A tryptophan on a short strand, with a leucine and a proline nearby, marks this site on a zinc finger protein from Saccharopolyspora. Histidines, cysteines and charged residues make up much of the rest. The binder is an antibody Fv, numbered sequentially along each chain. However plausible they seem, the structures and binding effects below are computed, not measured.

Target: MRETVYWLVGPGAKVRHAVEFAPGTFPGGQLLPTVCHRWIKVPFAGRGAAIDAITDRCHDCTDSVRPHQPCEVTWNA

Starting antibody: VH: EVQLVESGGGLVQPGGSLRLSCAASGFTLSDYGIHWVRQAPGKGLEWVAGINLIRSWIYYADSVKGRFTISADTSKNTAYLQMNSLRAEDTAVYYCARTLYFYDNYFAYWGQGTLVTVSS VL: DIQMTQSPSSLSASVGDRVTITCRASQFVYDDDLAWYQQKPGKAPKLLIYGADNLQSGVPSRFSGSGSGTDFTLTISSLQPEDFATYYCQQFRSKRWTFGQGTKVEIK

Predicted starting complex, target first:
Amino acid sequence: MRETVYWLVGPGAKVRHAVEFAPGTFPGGQLLPTVCHRWIKVPFAGRGAAIDAITDRCHDCTDSVRPHQPCEVTWNA
Amino acid sequence: EVQLVESGGGLVQPGGSLRLSCAASGFTLSDYGIHWVRQAPGKGLEWVAGINLIRSWIYYADSVKGRFTISADTSKNTAYLQMNSLRAEDTAVYYCARTLYFYDNYFAYWGQGTLVTVSS
Amino acid sequence: DIQMTQSPSSLSASVGDRVTITCRASQFVYDDDLAWYQQKPGKAPKLLIYGADNLQSGVPSRFSGSGSGTDFTLTISSLQPEDFATYYCQQFRSKRWTFGQGTKVEIK
């Protein structure tokens, strides 16, 4: 597990997934692998309010992250 | 045309070993998820192992972990399942399958299967 | 591991009938992680439905999927003779793929 994970909501998603890439590393629409071994898209700029409202976290990502106790950051658009 | 062709099945005694091959054509193996799924005679489907070469993610069902090894040789566009310490309950037709896209987990393309029989 | 339980285990129906097969997960399953497969005797499985309700290319429109969470349904709106097969649901969660035990559909 990397030292820092970022909790990201892809477009149209209902929960946040953990990724190991900081905001700004990739453009909107880029597919990123999650710690639960799914793929989600980087959200597009200008969608911050809708993305910020989604606070639920994927259970599989949570289970993968918990044993390693990384630094956890919420990815806000 | 996407094709997957399994080979290497046969009769083997309990405790023995066998290596299955999945030769891929019509796509680059390393761009997709490749999985092995087995079906015992008269029974349902059971997932066995999977590999995602983009991320080097490897997965095993609990029933085979420690005995089976999934691998791939990208220069031959071929995936493998090394099966050690075989048991009677490993008797099945073994299919290899490819995901629909690299980013999903659905088995969209399947080979014809190869029969493995573990019997004394 | 998540267990997937299909109902019924088998059924017999007439051409033209509406057929419904259910799949129940032992834990919550995301819609994007649910698929349905058809397998005819002596053949490899064929993907029918992905993401719980998306029809795979080349699959007749009489097939449809629905459901969410723990309860998912495959429907054949008007059964045809070529639909004699065994149907499996399948999920992905916790880095594991699990199939239901199968539902065998026989045509009268």

Each design is compared with the reference, the best design so far, which is initially the starting antibody.

## Design 1: Heavy 59

The mutation is heavy tyrosine 59 to asparagine, in CDR-H2. The tyrosine both packs against target His37 and hydrogen-bonds to it. The predicted effect is strongly negative, and no reliable binding arrangement emerges. Asparagine can form hydrogen bonds, but probably lacks the reach and ring surface needed here.

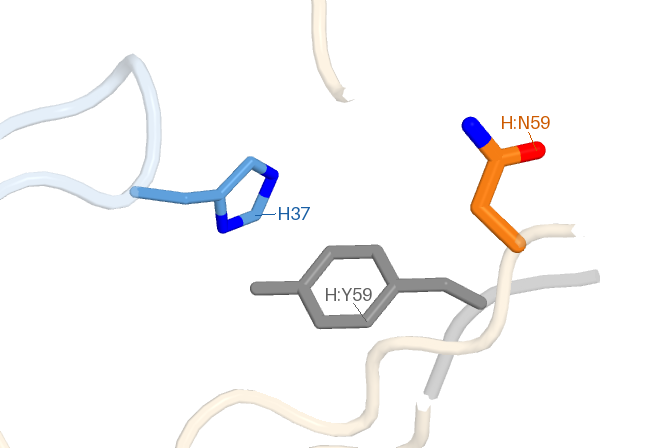
Heavy tyrosine 59 to asparagine beside target His37, with the old side chain gray, the new one orange and the target blue. Throughout, dashed lines are the polar contacts of just the one model drawn; the text follows the consensus of the predictions, so the two can differ.

## Design 2: Heavy 102

In CDR-H3, Phe102 rests against target Leu31 and Trp39. Changing heavy phenylalanine 102 to proline gives a far poorer predicted binder, with no dependable placement on the target. Proline removes the aromatic ring and restricts the backbone, and either could disrupt the fit.

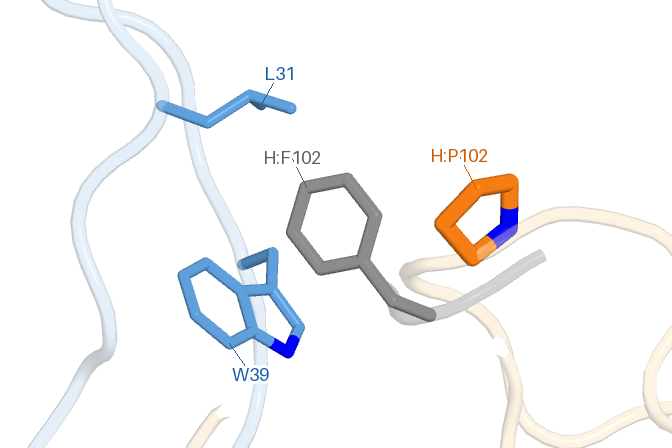
Heavy phenylalanine 102 to proline, with target Leu31 and Trp39.

## Design 3: Heavy 54 and 57, light 95

This design combines heavy isoleucine 54 to methionine, heavy tryptophan 57 to tyrosine and light lysine 95 to arginine. Ile54 only grazes target Trp39. Trp57 lies against target Pro33, His37 and Trp39, hydrogen-bonding to the histidine, while Lys95 contacts target Cys36 and His37.

The design comes out far behind in the prediction, and its position is uncertain. Shrinking the well-connected tryptophan is a plausible cause, but the three effects cannot be separated.

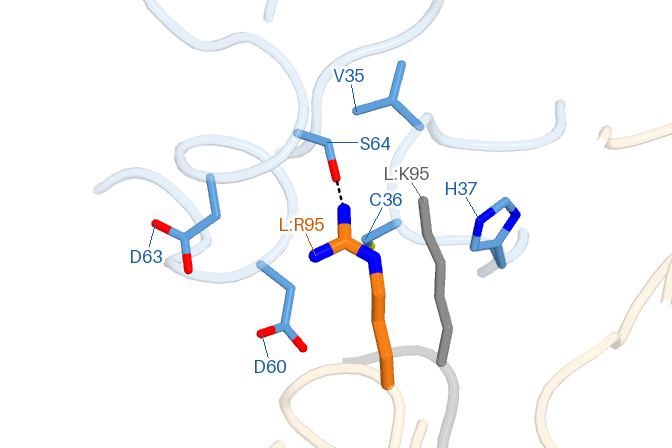
Light lysine 95 to arginine, with target Cys36, His37 and their neighbors.

## Design 4: Heavy 102, light 30 and 95

Here the mutations are heavy phenylalanine 102 to valine, light tyrosine 30 to phenylalanine and light lysine 95 to threonine. The old residues touch target Leu31 and Trp39, Cys58, and Cys36 and His37, respectively. Together the mutations are predicted to weaken binding greatly, leaving no trustworthy model of the complex. The design gives up a ring, a hydroxyl and a long charged side chain, and any of these may matter.

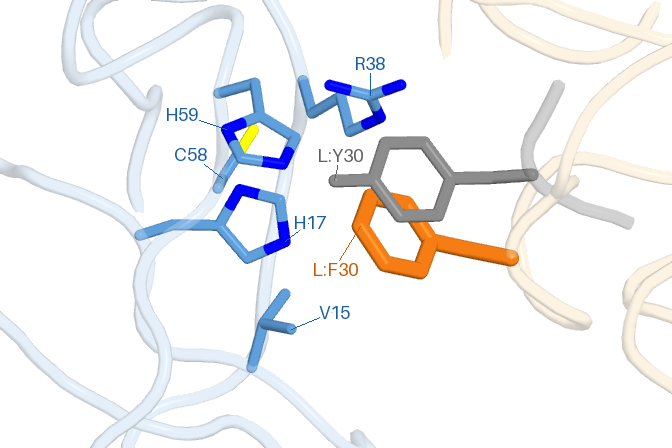
Light tyrosine 30 to phenylalanine, with target Val15, Cys58 and His59.

## Design 5: Light 30

Light tyrosine 30 to aspartate replaces the CDR-L1 ring that leans on target Cys58. This is predicted to be harmful, and the complex cannot be modelled with confidence. A short, charged side chain is probably ill suited to covering a cysteine.

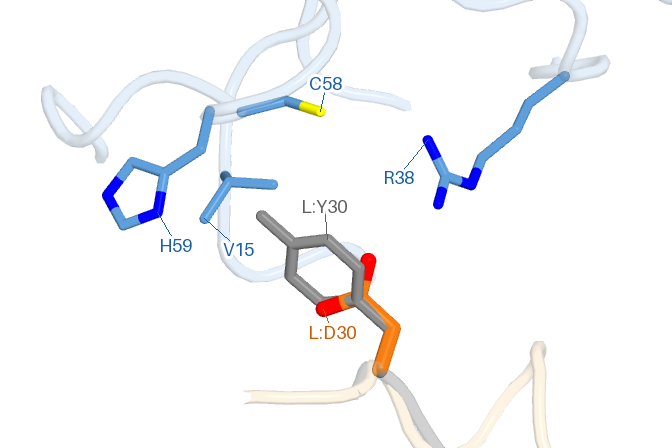
Light tyrosine 30 to aspartate, laid onto the reference pose near target Val15 and Cys58.

## Design 6: Heavy 55

The mutation heavy arginine 55 to methionine alters a CDR-H2 residue that packs against target Pro33 and Trp39. The predicted effect is positive, and this design becomes the reference. Methionine keeps both contacts. The likely advantage is that it offers a similarly flexible chain without placing a charge against two largely nonpolar rings.

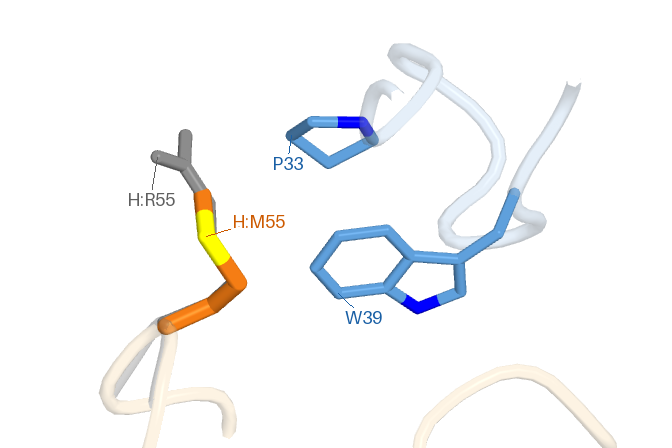
Heavy arginine 55 to methionine, with target Pro33 and Trp39.

## Design 7: Heavy 53

Heavy leucine 53 to proline changes a CDR-H2 residue with no consistent target contact. The design comes out behind in the prediction. Proline makes no stable contact either, but heavy Trp57 loses its packing against target Trp39, suggesting that the mutation disturbs the loop's shape.

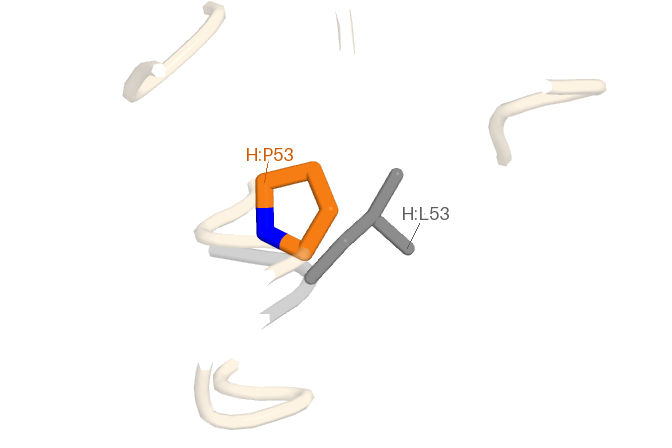
Heavy leucine 53 to proline, with no target residue close enough to draw.

## Design 8: Light 30

Light tyrosine 30 to aspartate now enters the background containing heavy Met55. In this reference, the tyrosine touches target Cys58 and also hydrogen-bonds to the backbone of target His59. The result is a much poorer predicted binder, again without a reliable pose. Aspartate presumably cannot replace the ring's packing or reach that backbone.

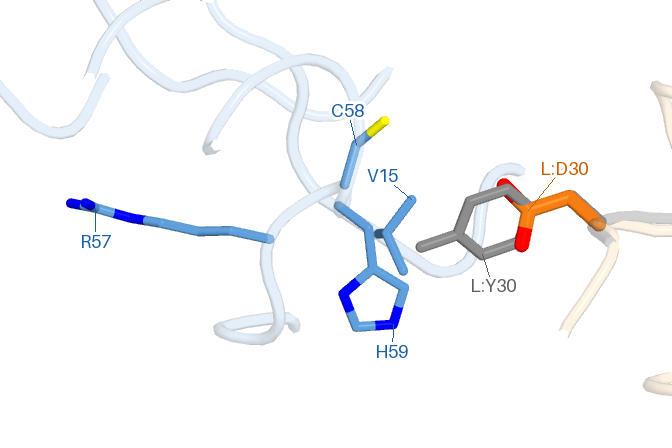
Light tyrosine 30 to aspartate, laid onto the reference pose near target Cys58 and His59.

## Design 9: Heavy 103

In CDR-H3, heavy tyrosine 103 to tryptophan enlarges a ring that contacts target Leu31 and Trp39. The mutation is predicted to strengthen binding and joins Met55 in the new reference. Its partners are unchanged, so the gain may come from the broader indole ring covering the same nonpolar patch more fully.

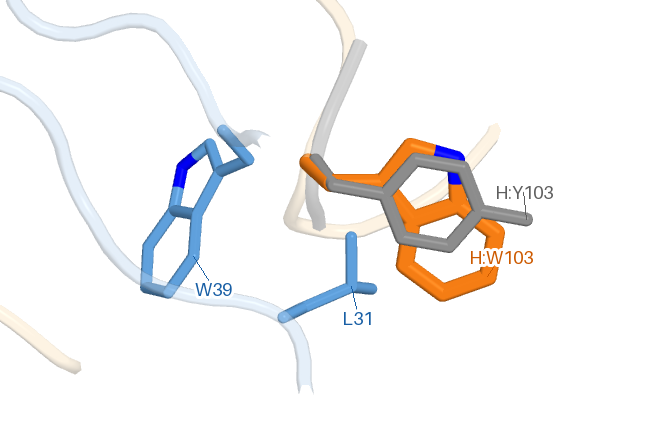
Heavy tyrosine 103 to tryptophan, with target Leu31 and Trp39.

## Design 10: Light 30

Light Tyr30 now packs against target Val15 and Cys58 and bonds to the target His59 backbone. For light tyrosine 30 to tryptophan, the predicted effect is negative.

Tryptophan retains only the Val15 contact. In CDR-L3, light Arg93 gains a salt bridge to target Asp60, but light Ser94 loses its backbone hydrogen bond to that residue. Light Phe92 loses both its packing and its backbone bond with target Arg38. In this background, the larger ring seems to shift the neighboring loop's fit.

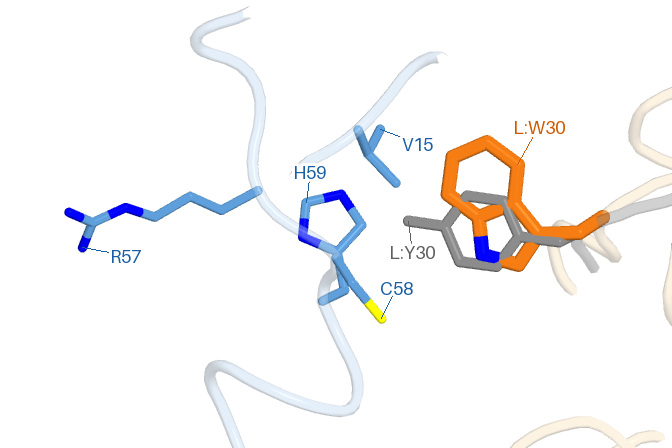
Light tyrosine 30 to tryptophan, with target Val15, Cys58 and His59.

## Design 11: Heavy 102, light 30 and 93

This design joins heavy phenylalanine 102 to tyrosine, light tyrosine 30 to tryptophan and light arginine 93 to tyrosine. Phe102 contacts target Leu31 and Trp39, and Tyr30 contacts target Val15, Cys58 and His59. Arg93 only brushes target Arg38, His59, Asp60 and Asp63. The combination comes out ahead in the prediction, and all three mutations pass into the reference.

Heavy Tyr102 keeps only the target Trp39 contact. Light Trp30 lies against target Val15, Asp56 and His59, while light Tyr93 packs on target Asp60 and hydrogen-bonds to Asp63. Light Phe92 gains contact with target His37, and light Lys95 a hydrogen bond to target Ser64. Since Trp30 alone is predicted to be harmful, its companions may accommodate it or outweigh its cost. No single mutation can be credited.

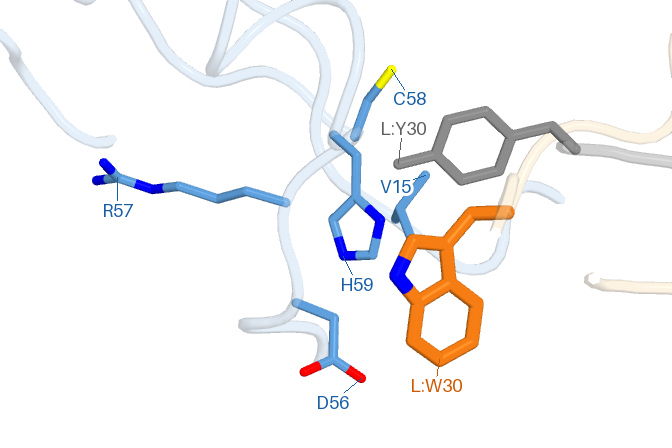
Light tyrosine 30 to tryptophan near target Val15, Asp56 and His59, with the old binder laid onto the new pose.

## Design 12: Light 28, 31 and 95

The mutations are light phenylalanine 28 to alanine, light aspartate 31 to glutamine and light lysine 95 to valine. Phe28 packs on target His59 and makes a backbone hydrogen bond with it, and Asp31 bonds to target His17. Lys95 touches target His37 and bonds to Ser64 and the Val35 backbone.

The set is predicted to be very harmful. Ala28 and Gln31 make no lasting contacts, Val95 keeps only target His37, and heavy Trp57 loses target Trp39. The lost hydrogen bonds probably contribute, though each mutation's share is unknown.

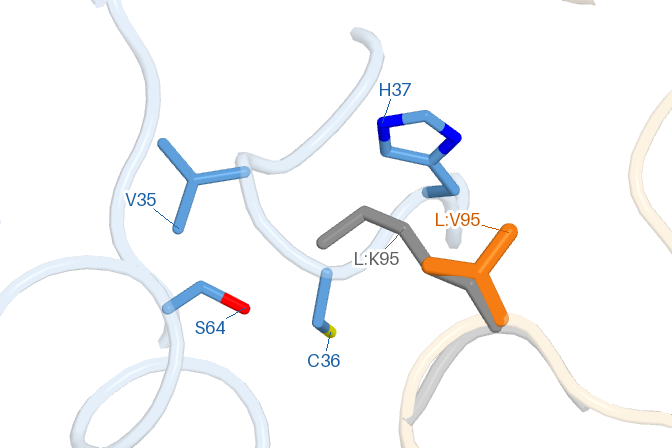
Light lysine 95 to valine, with target Val35, Cys36, His37 and Ser64.

## Design 13: Light 93

Light tyrosine 93 to asparagine replaces the residue that packs on target Asp60 and bonds to Asp63. The mutation is predicted to weaken binding sharply. Asparagine merely skims target Arg38 and Asp60, and light Phe92 loses target His37. Polarity alone appears insufficient without a ring that carries the hydrogen-bonding group out to the target helix.

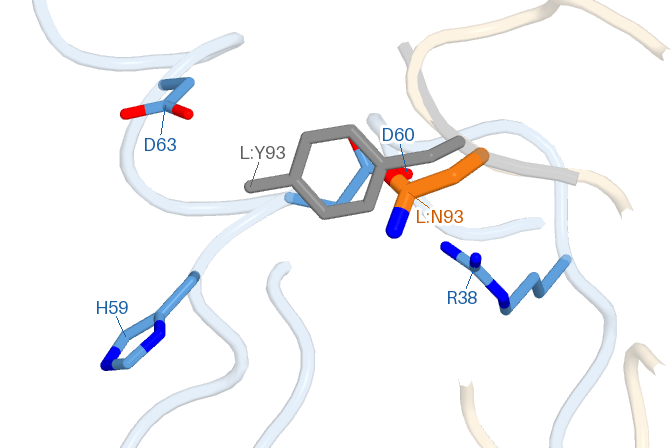
Light tyrosine 93 to asparagine, with target Arg38, Asp60 and Asp63.

## Design 14: Light 31

Light aspartate 31 to methionine changes the hydrogen-bond partner of target His17. This design is a poorer predicted binder. Methionine finds no steady partner, and light Phe92 loses target His37. A nonpolar chain apparently cannot stand in for the carboxylate.

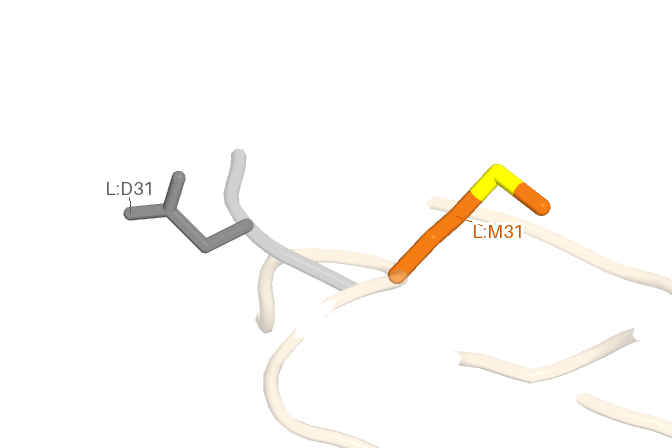
Light aspartate 31 to methionine, with the old binder laid onto the new pose and no target residue close enough to draw.

## Design 15: Light 31

Light aspartate 31 to alanine puts a small side chain in place of the one bonded to target His17. The predicted effect is negative. Alanine makes no consistent contact. Heavy Tyr102 gains target Leu31, but light Phe92 loses target His37 and light Lys95 its bond to target Ser64. Since both small and large replacements fall behind, the missing hydrogen bond is a likelier cause than crowding.

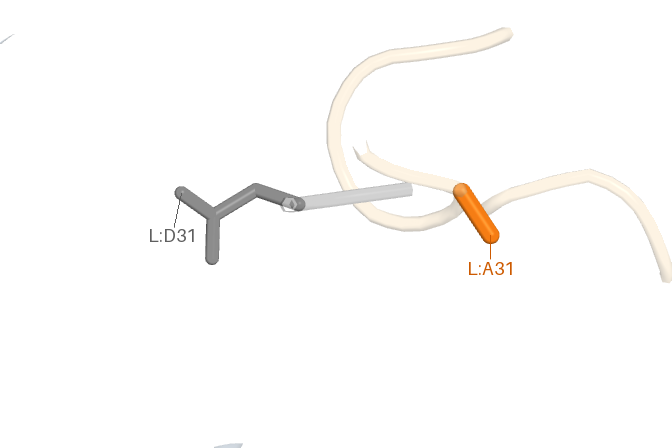
Light aspartate 31 to alanine, with the old binder laid onto the new pose and no target residue close enough to draw.

## What the target wants

Design 11 is the best overall, a far better predicted binder than the start, with a confidently modelled interface. It carries the mutations to heavy Met55, Tyr102 and Trp103 and light Trp30 and Tyr93.

Its sequence: VH: EVQLVESGGGLVQPGGSLRLSCAASGFTLSDYGIHWVRQAPGKGLEWVAGINLIMSWIYYADSVKGRFTISADTSKNTAYLQMNSLRAEDTAVYYCARTLYYWDNYFAYWGQGTLVTVSS VL: DIQMTQSPSSLSASVGDRVTITCRASQFVWDDDLAWYQQKPGKAPKLLIYGADNLQSGVPSRFSGSGSGTDFTLTISSLQPEDFATYYCQQFYSKRWTFGQGTKVEIK

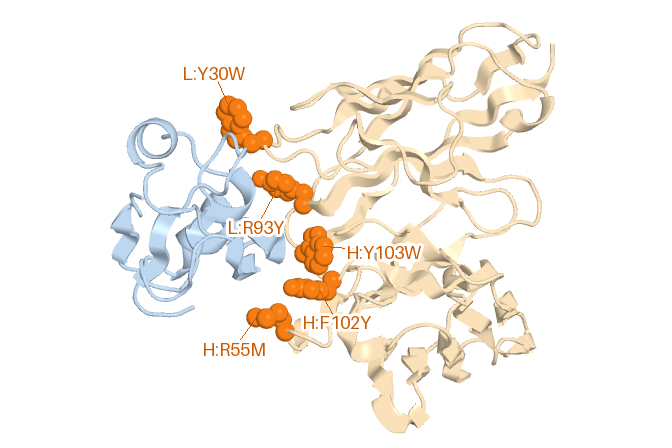
The whole final complex, with the target pale blue, the binder pale orange and side chains that differ from the start as orange spheres.

The predictions favor nonpolar and aromatic cover around target Leu31, Pro33 and Trp39, supplied by heavy Met55, Trp57, Tyr102 and Trp103. At target His37, they favor the ring and hydrogen bond of heavy Tyr59.

The light chain serves the more polar side. Tyr93 reaches target Asp60 and Asp63, Asp31 bonds to target His17, and Asp33 pairs with target Arg38. Phe28, Phe92, Ser94 and Lys95 add packing and hydrogen bonds, though none is tested alone. Light 30 suits an aromatic residue, with tryptophan favored only alongside its companion mutations.

The predictions disfavor proline at heavy 53 or 102, nonpolar replacements for light Asp31, and short polar side chains in place of the rings at heavy 59, light 30 and light 93.